# Minibinder variants against a LytTR-type domain protein

The target is an HTH LytTR-type domain-containing protein from Lactiplantibacillus.

Target sequence: MHVQLTISETIHQVFVTIHGPQLTPAIKELQRNIEALTNQQFINVFQDCSLIKLPLQSVSRFYTANKRLYCETTTGAYLVHSHLHTLMDQLPPHQFLRISSSEIVRIACVKNFTLTKWGSFQVNLTTGTTTYASRRYTQQIRKAAQL

Starting binder: GRLILSLEKKNGYRIFIIEYTANDGTTTTVTRTFAFVNEEVWNILVSEAEELVKDDPDFGEEDIEFIRDLIRIRMMA

Predicted complex (target, then binder):
Amino acid sequence: MHVQLTISETIHQVFVTIHGPQLTPAIKELQRNIEALTNQQFINVFQDCSLIKLPLQSVSRFYTANKRLYCETTTGAYLVHSHLHTLMDQLPPHQFLRISSSEIVRIACVKNFTLTKWGSFQVNLTTGTTTYASRRYTQQIRKAAQL
Amino acid sequence: GRLILSLEKKNGYRIFIIEYTANDGTTTTVTRTFAFVNEEVWNILVSEAEELVKDDPDFGEEDIEFIRDLIRIRMMA
Repeated sequence: MHVQLTISETIHQVFVTIHGPQLTPAIKELQRNIEALTNQQFINVFQDCSLIKLPLQSVSRFYTANKRLYCETTTGAYLVHSHLHTLMDQLPPHQFLRISSSEIVRIACVKNFTLTKWGSFQVNLTTGTTTYASRRYTQQIRKAAQL
Repeated sequence: GRLILSLEKKNGYRIFIIEYTANDGTTTTVTRTFAFVNEEVWNILVSEAEELVKDDPDFGEEDIEFIRDLIRIRMMA
């Protein structure tokens, strides 16, 4: 496979075109992999048993309550049919941070981290939400910090 | 004391802000601007944060290791 870059001021949006002699399963897989890299990613959530597909960039955090996993957005909280550990493994790398046994935040929604003497740290979100991280998640935080 | 780690993105640059408030209320702010995330920038930011908290008894060695990890996470956003 040959890869070529074309850069011009007349191109107003980055795009990818796959050229091939015929459509094959291998070309479809390549298309899916490129789409995954280009960030139009979604999460399947539920409201009243109805499936809703939300863009991941609309999510501020995931949290557990009453043994259920929820996805928080500006329009509300939605049920996710998954477990927090499983979800964390499936989320795009370097975009989400597990901060406690019960919570994952989207890193782009973090306004700041605030650390004080009592071993807790605040995660202040751009949505105005303040949540708290557990130092017990040092291993997960260290893993997320690896490049 | 209190340490605040913030990142702003502006015109293709990242602006990392480290704010330290001592227990007497004295505030020191260090700002570093960078375009690319790499180990050199991370080392600079870590060194700045460690210098700010070096004499603060609220921040021990375990806290400093944690600060290093948080800086990397924040700067990559």

All structures and effects on binding described here are computed predictions, not measurements.

## Step 1: L3I

Q: Binder L3, in the first strand, forms a backbone hydrogen bond with target L115. What does isoleucine do here?

A: Predicted affinity is about the same, so the starting design remains the current lead. I3 adds side-chain contact with target L115 and keeps the backbone bond, which is probably this position's main contribution.

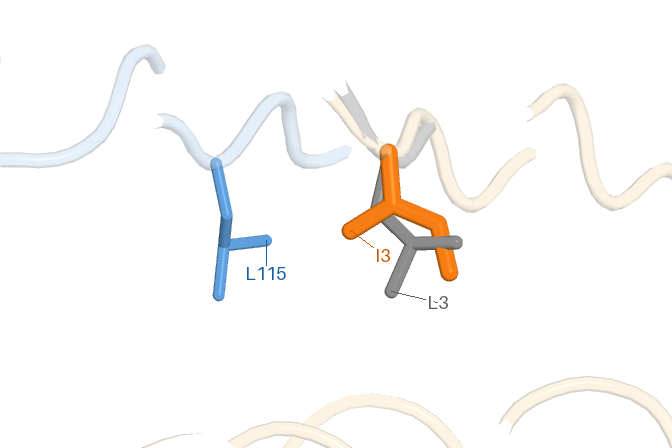
L3I beside target L115, with the old side chain gray, the new one orange and the target blue. In every panel, a dashed line is a polar contact in that particular model; some don't hold up in repeat predictions, and the text doesn't count them.

## Step 2: I4Y

Q: Next along the strand, binder I4 rests against target N112 and T114. How does tyrosine compare?

A: It ranks far worse and is dropped. Y4 hydrogen-bonds to target N112 but leaves T114, and binder I73 loses target F113. The wider interface may be disturbed, since the local contacts alone do not explain so large a penalty.

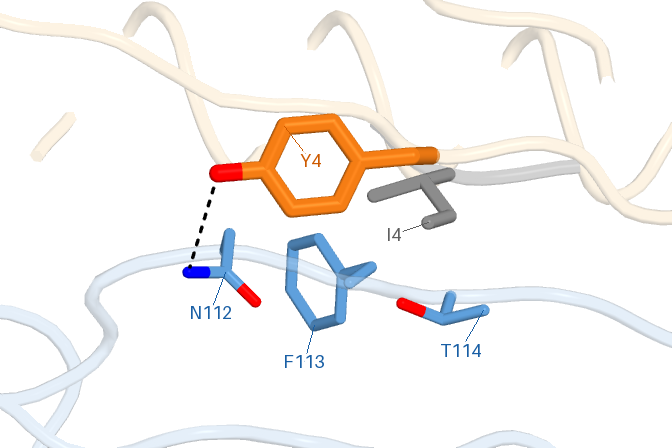
I4Y with target N112, F113 and T114.

## Step 3: L5Y

Q: Binder L5, also in this strand, pairs with the backbone of target F113 and touches L115. What happens with tyrosine?

A: The variant is predicted to bind far more weakly, so leucine stays. Y5 keeps the backbone bond but loses target L115, and binder I73 again parts from target F113. The larger, polar-tipped ring may fit poorly beside this hydrophobic patch.

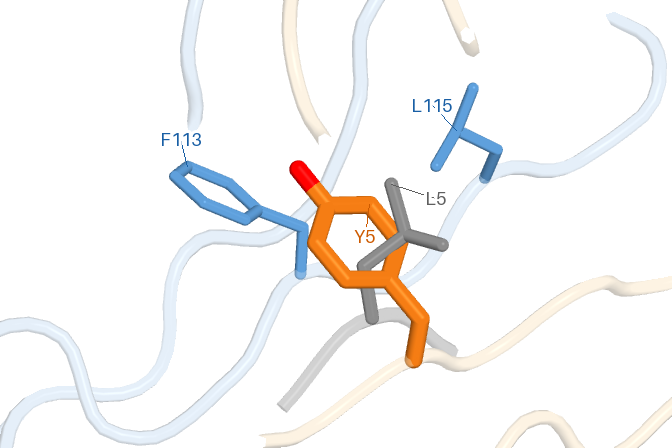
L5Y with target F113 and L115.

## Step 4: K10E

Q: Binder K10, farther along the strand, has no lasting contact with the target. Does reversing its charge matter?

A: The ranking hardly moves, and the change is left out. E10 makes no stable contact either, which likely explains the indifference.

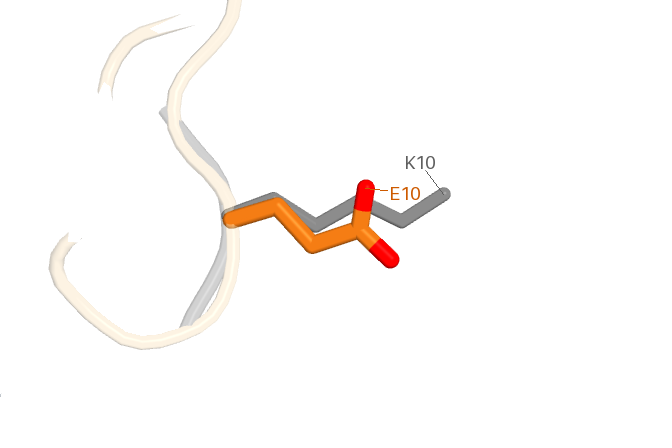
K10E, with the old binder overlaid on the new pose and no target residue near enough to draw.

## Step 5: L7V

Q: Binder L7, in the first strand, only grazes target K111. What does the smaller valine do?

A: Predicted affinity is higher, and L7V enters the current lead. V7 still just brushes target K111, while binder M76 gains target I107 and A144, and binder I73 loses A144. The local contacts offer no clear cause, though valine's preference for strands may contribute.

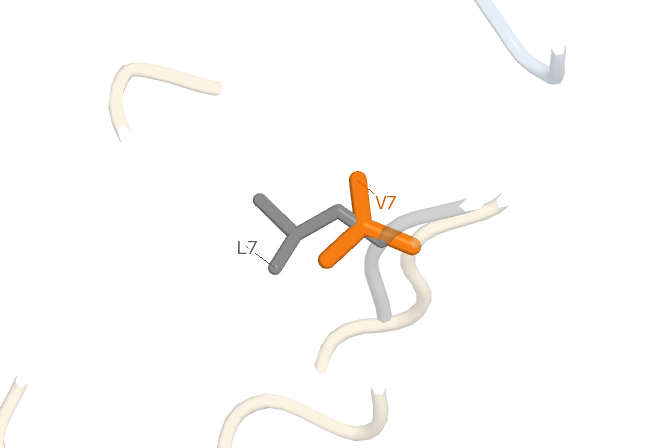
L7V, with no target residue near enough to draw.

## Step 6: R74L

Q: Binder R74, in the second helix, hydrogen-bonds to the backbone of target V110 and K111 and lies against V110 and F113. How does leucine fare?

A: The calculation favors it, and it joins L7V in the current lead. L74 keeps only target F113, but binder V7 now forms a backbone hydrogen bond with target K111. Removing arginine may free that backbone for longer strand pairing, while leucine suits the aromatic surface.

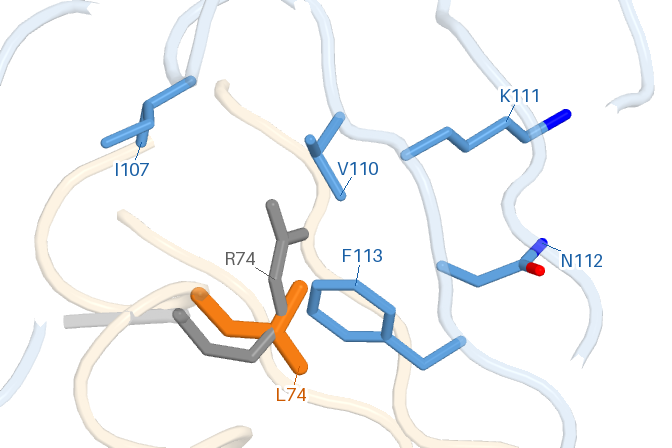
R74L with target I107, V110, K111, N112 and F113.

## Step 7: D63G

Q: Binder D63, in the second helix, forms a salt bridge with target R135. What follows from removing its side chain?

A: Predicted binding is essentially unchanged, and D63 stays. G63 loses the bridge and only skims target W118, while binder F66 loses target R135 and binder F59 gains target L115. The bridge may be worth little, or the new contact may compensate.

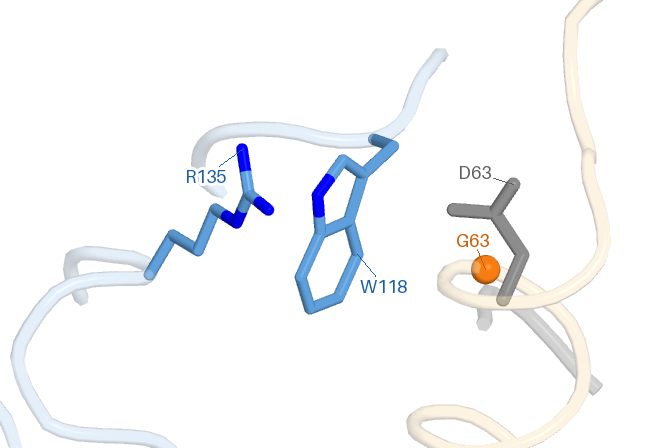
D63G with target W118 and R135.

## Step 8: I73Y

Q: Binder I73, on the same helix, nestles among target I107, F113, A144 and A145. What is the effect of tyrosine?

A: The change is expected to hurt and is set aside. Y73 touches target L97 and F113 and hydrogen-bonds to the backbone of T138 and R142, but gives up I107, A144 and A145. The polar bonds apparently cannot replace a close hydrophobic fit.

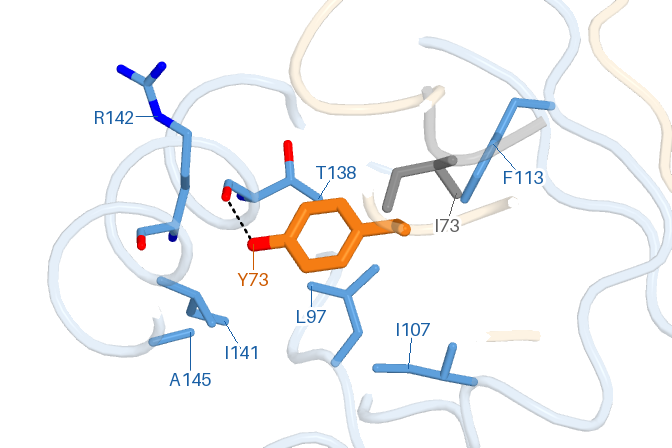
I73Y with target residues including L97, I107, F113, T138, R142 and A145.

## Step 9: L70Q

Q: From the second helix, binder L70 contacts target F113, L115, F121 and I141. How does glutamine compare?

A: It ranks worse, so the current lead stands. Q70 retains target F113 and F121 but loses L115 and I141. Placing an amide among nonpolar groups probably costs it favorable interactions with water.

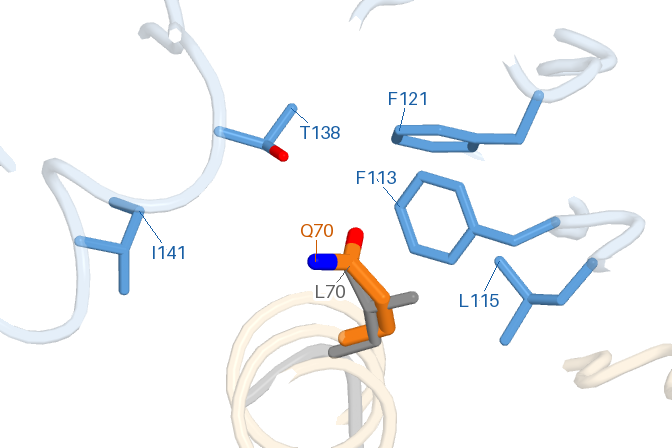
L70Q with target F113, L115, F121, T138 and I141.

## Step 10: E65Q

Q: Binder E65, in the second helix, has marginal contact with target R142. What if its charge is removed?

A: The calculation sees little difference, and E65 stays. Q65 is just as loosely associated with target R142, suggesting that the charge contributes little in this design.

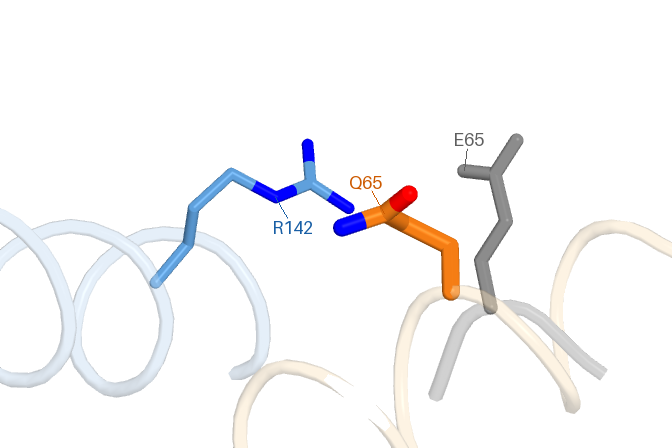
E65Q with target R142.

## Step 11: D58N

Q: Binder D58, in a loop, leans against target K117. What does neutral asparagine do?

A: Predicted affinity holds level, and the change is not kept. N58 still meets target K117, so this contact seems not to need a negative charge.

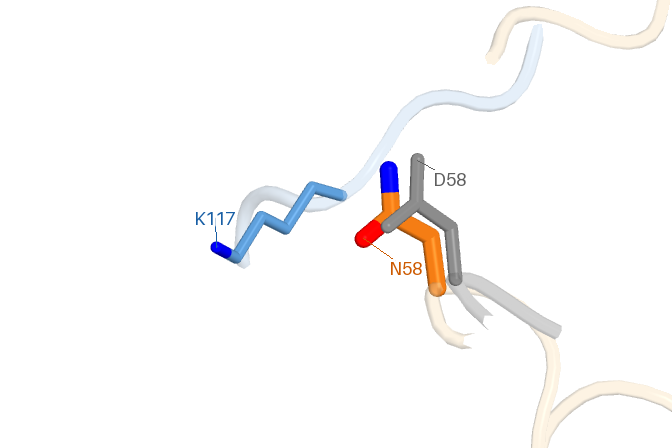
D58N with target K117.

## Step 12: L70N

Q: Binder L70 spans target F113, L115, F121 and I141. What happens with asparagine at this helix position?

A: Predicted affinity is far lower, and leucine remains. N70 holds only target F113. Asparagine is polar like glutamine but shorter, so it probably leaves even more of the hydrophobic patch unfilled. A new salt bridge from binder E65 to target R142 does not offset the loss.

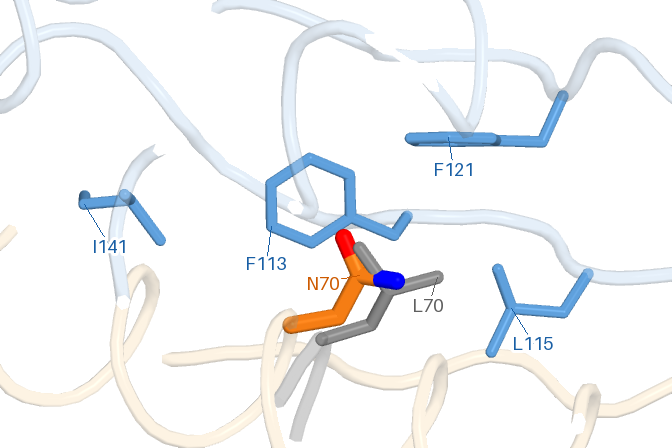
L70N with target F113, L115, F121 and I141.

## Step 13: D69E

Q: Binder D69, in the second helix, lies against target R142 and forms a salt bridge with it. Does a longer acid make a difference?

A: The variant ranks about the same and is not carried forward. E69 touches target R142 without the bridge, which suggests that this charge pair is dispensable.

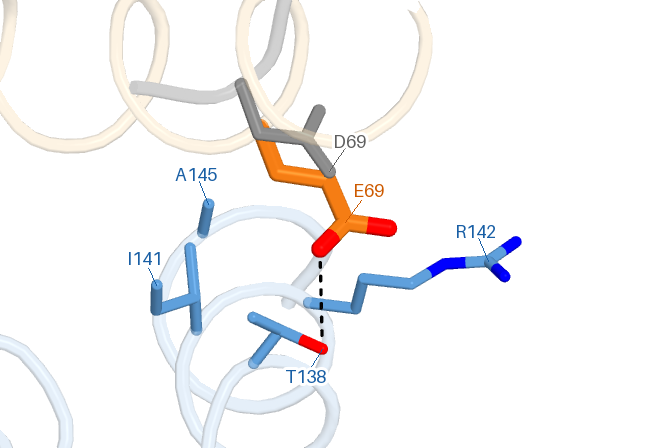
D69E with target T138, I141, R142 and A145.

## Step 14: G1H

Q: Binder G1, at the chain's tip, lightly brushes target L115, T116 and K117. What comes of histidine?

A: The expected effect is negligible, so glycine stays. H1 settles against target K117, but a contact from a probably mobile terminus may add little.

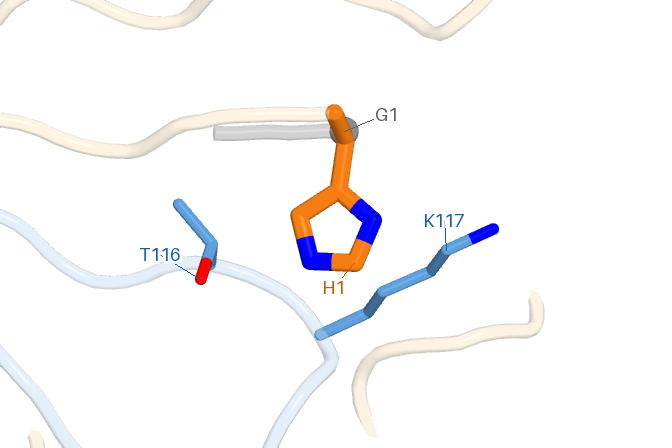
G1H with target T116 and K117, the old binder overlaid on the new pose.

## Step 15: F66L

Q: Binder F66, in the second helix, reaches target L115, F121, R135, T138 and I141. How does leucine fare?

A: This variant is predicted to bind more tightly and becomes the current lead. L66 keeps only target L115, F121 and R135, but binder F59 gains target L115, and binder E65 forms a salt bridge with target R142. The smaller hydrophobic side chain may let its neighbors settle more comfortably.

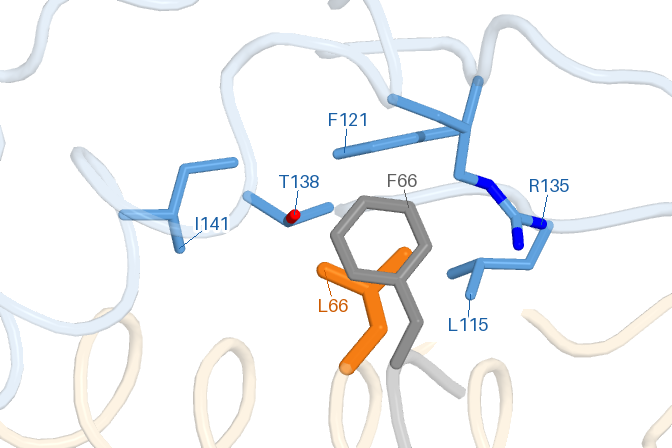
F66L with target L115, F121, R135, T138 and I141.

## Step 16: I4W

Q: In the first strand, binder I4 still touches target N112 and T114. What does tryptophan do?

A: It ranks level with the current lead, and I4 stays. W4 hydrogen-bonds to target N112 and leaves T114, as tyrosine did, so neither bulk nor that exchange explains step 2. Here binder I73 keeps target F113, which may matter, although the two changes were made in different designs.

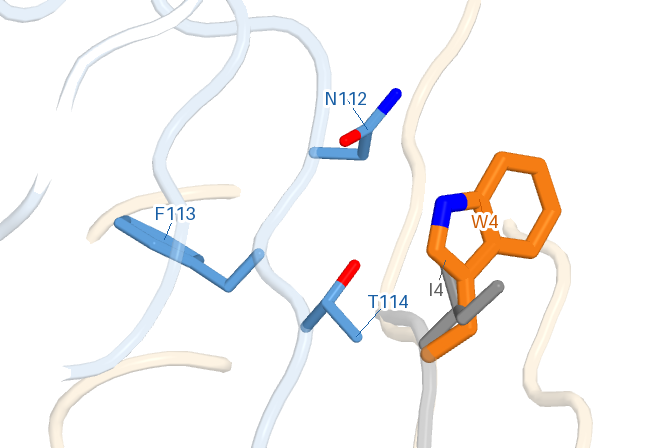
I4W with target N112, F113 and T114.

## The resulting design

The best design overall carries L7V+F66L+R74L and ranks far better than the start, with a confidently predicted interface.

Final binder: GRLILSVEKKNGYRIFIIEYTANDGTTTTVTRTFAFVNEEVWNILVSEAEELVKDDPDFGEEDIELIRDLIRILMMA

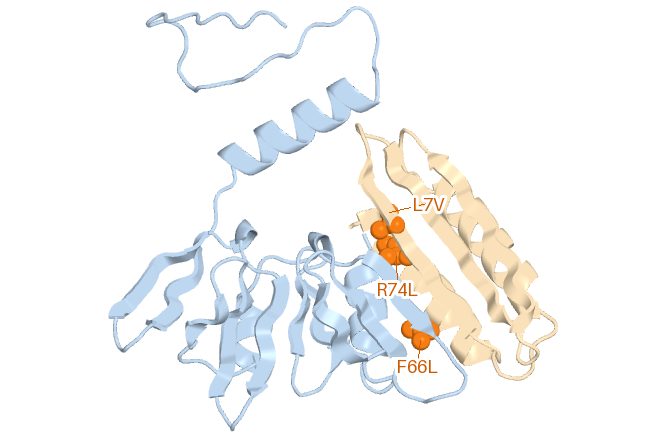
The final complex, with the target pale blue, the binder pale orange and the side chains of L7V+F66L+R74L as orange spheres.

## What this target wants

The predictions favor a binder strand whose positions 3, 5 and 7 pair with the backbone of target L115, F113 and K111. Aliphatic side chains suit it: leucine or isoleucine at 3, isoleucine at 4, leucine at 5 and valine at 7. Tyrosine at 4 or 5 is strongly disfavored, although tryptophan is tolerated at 4.

On the binder helix, the calculation favors leucine at 66, 70 and 74 and isoleucine at 73, covering the target's hydrophobic surface around I107, F113, L115 and F121. The individual changes at binder positions 1, 10, 58, 63, 65 and 69 make little predicted difference, even when a salt bridge disappears. The helix choices to avoid are polar amides at 70, arginine at 74 and the bulky rings of phenylalanine at 66 or tyrosine at 73.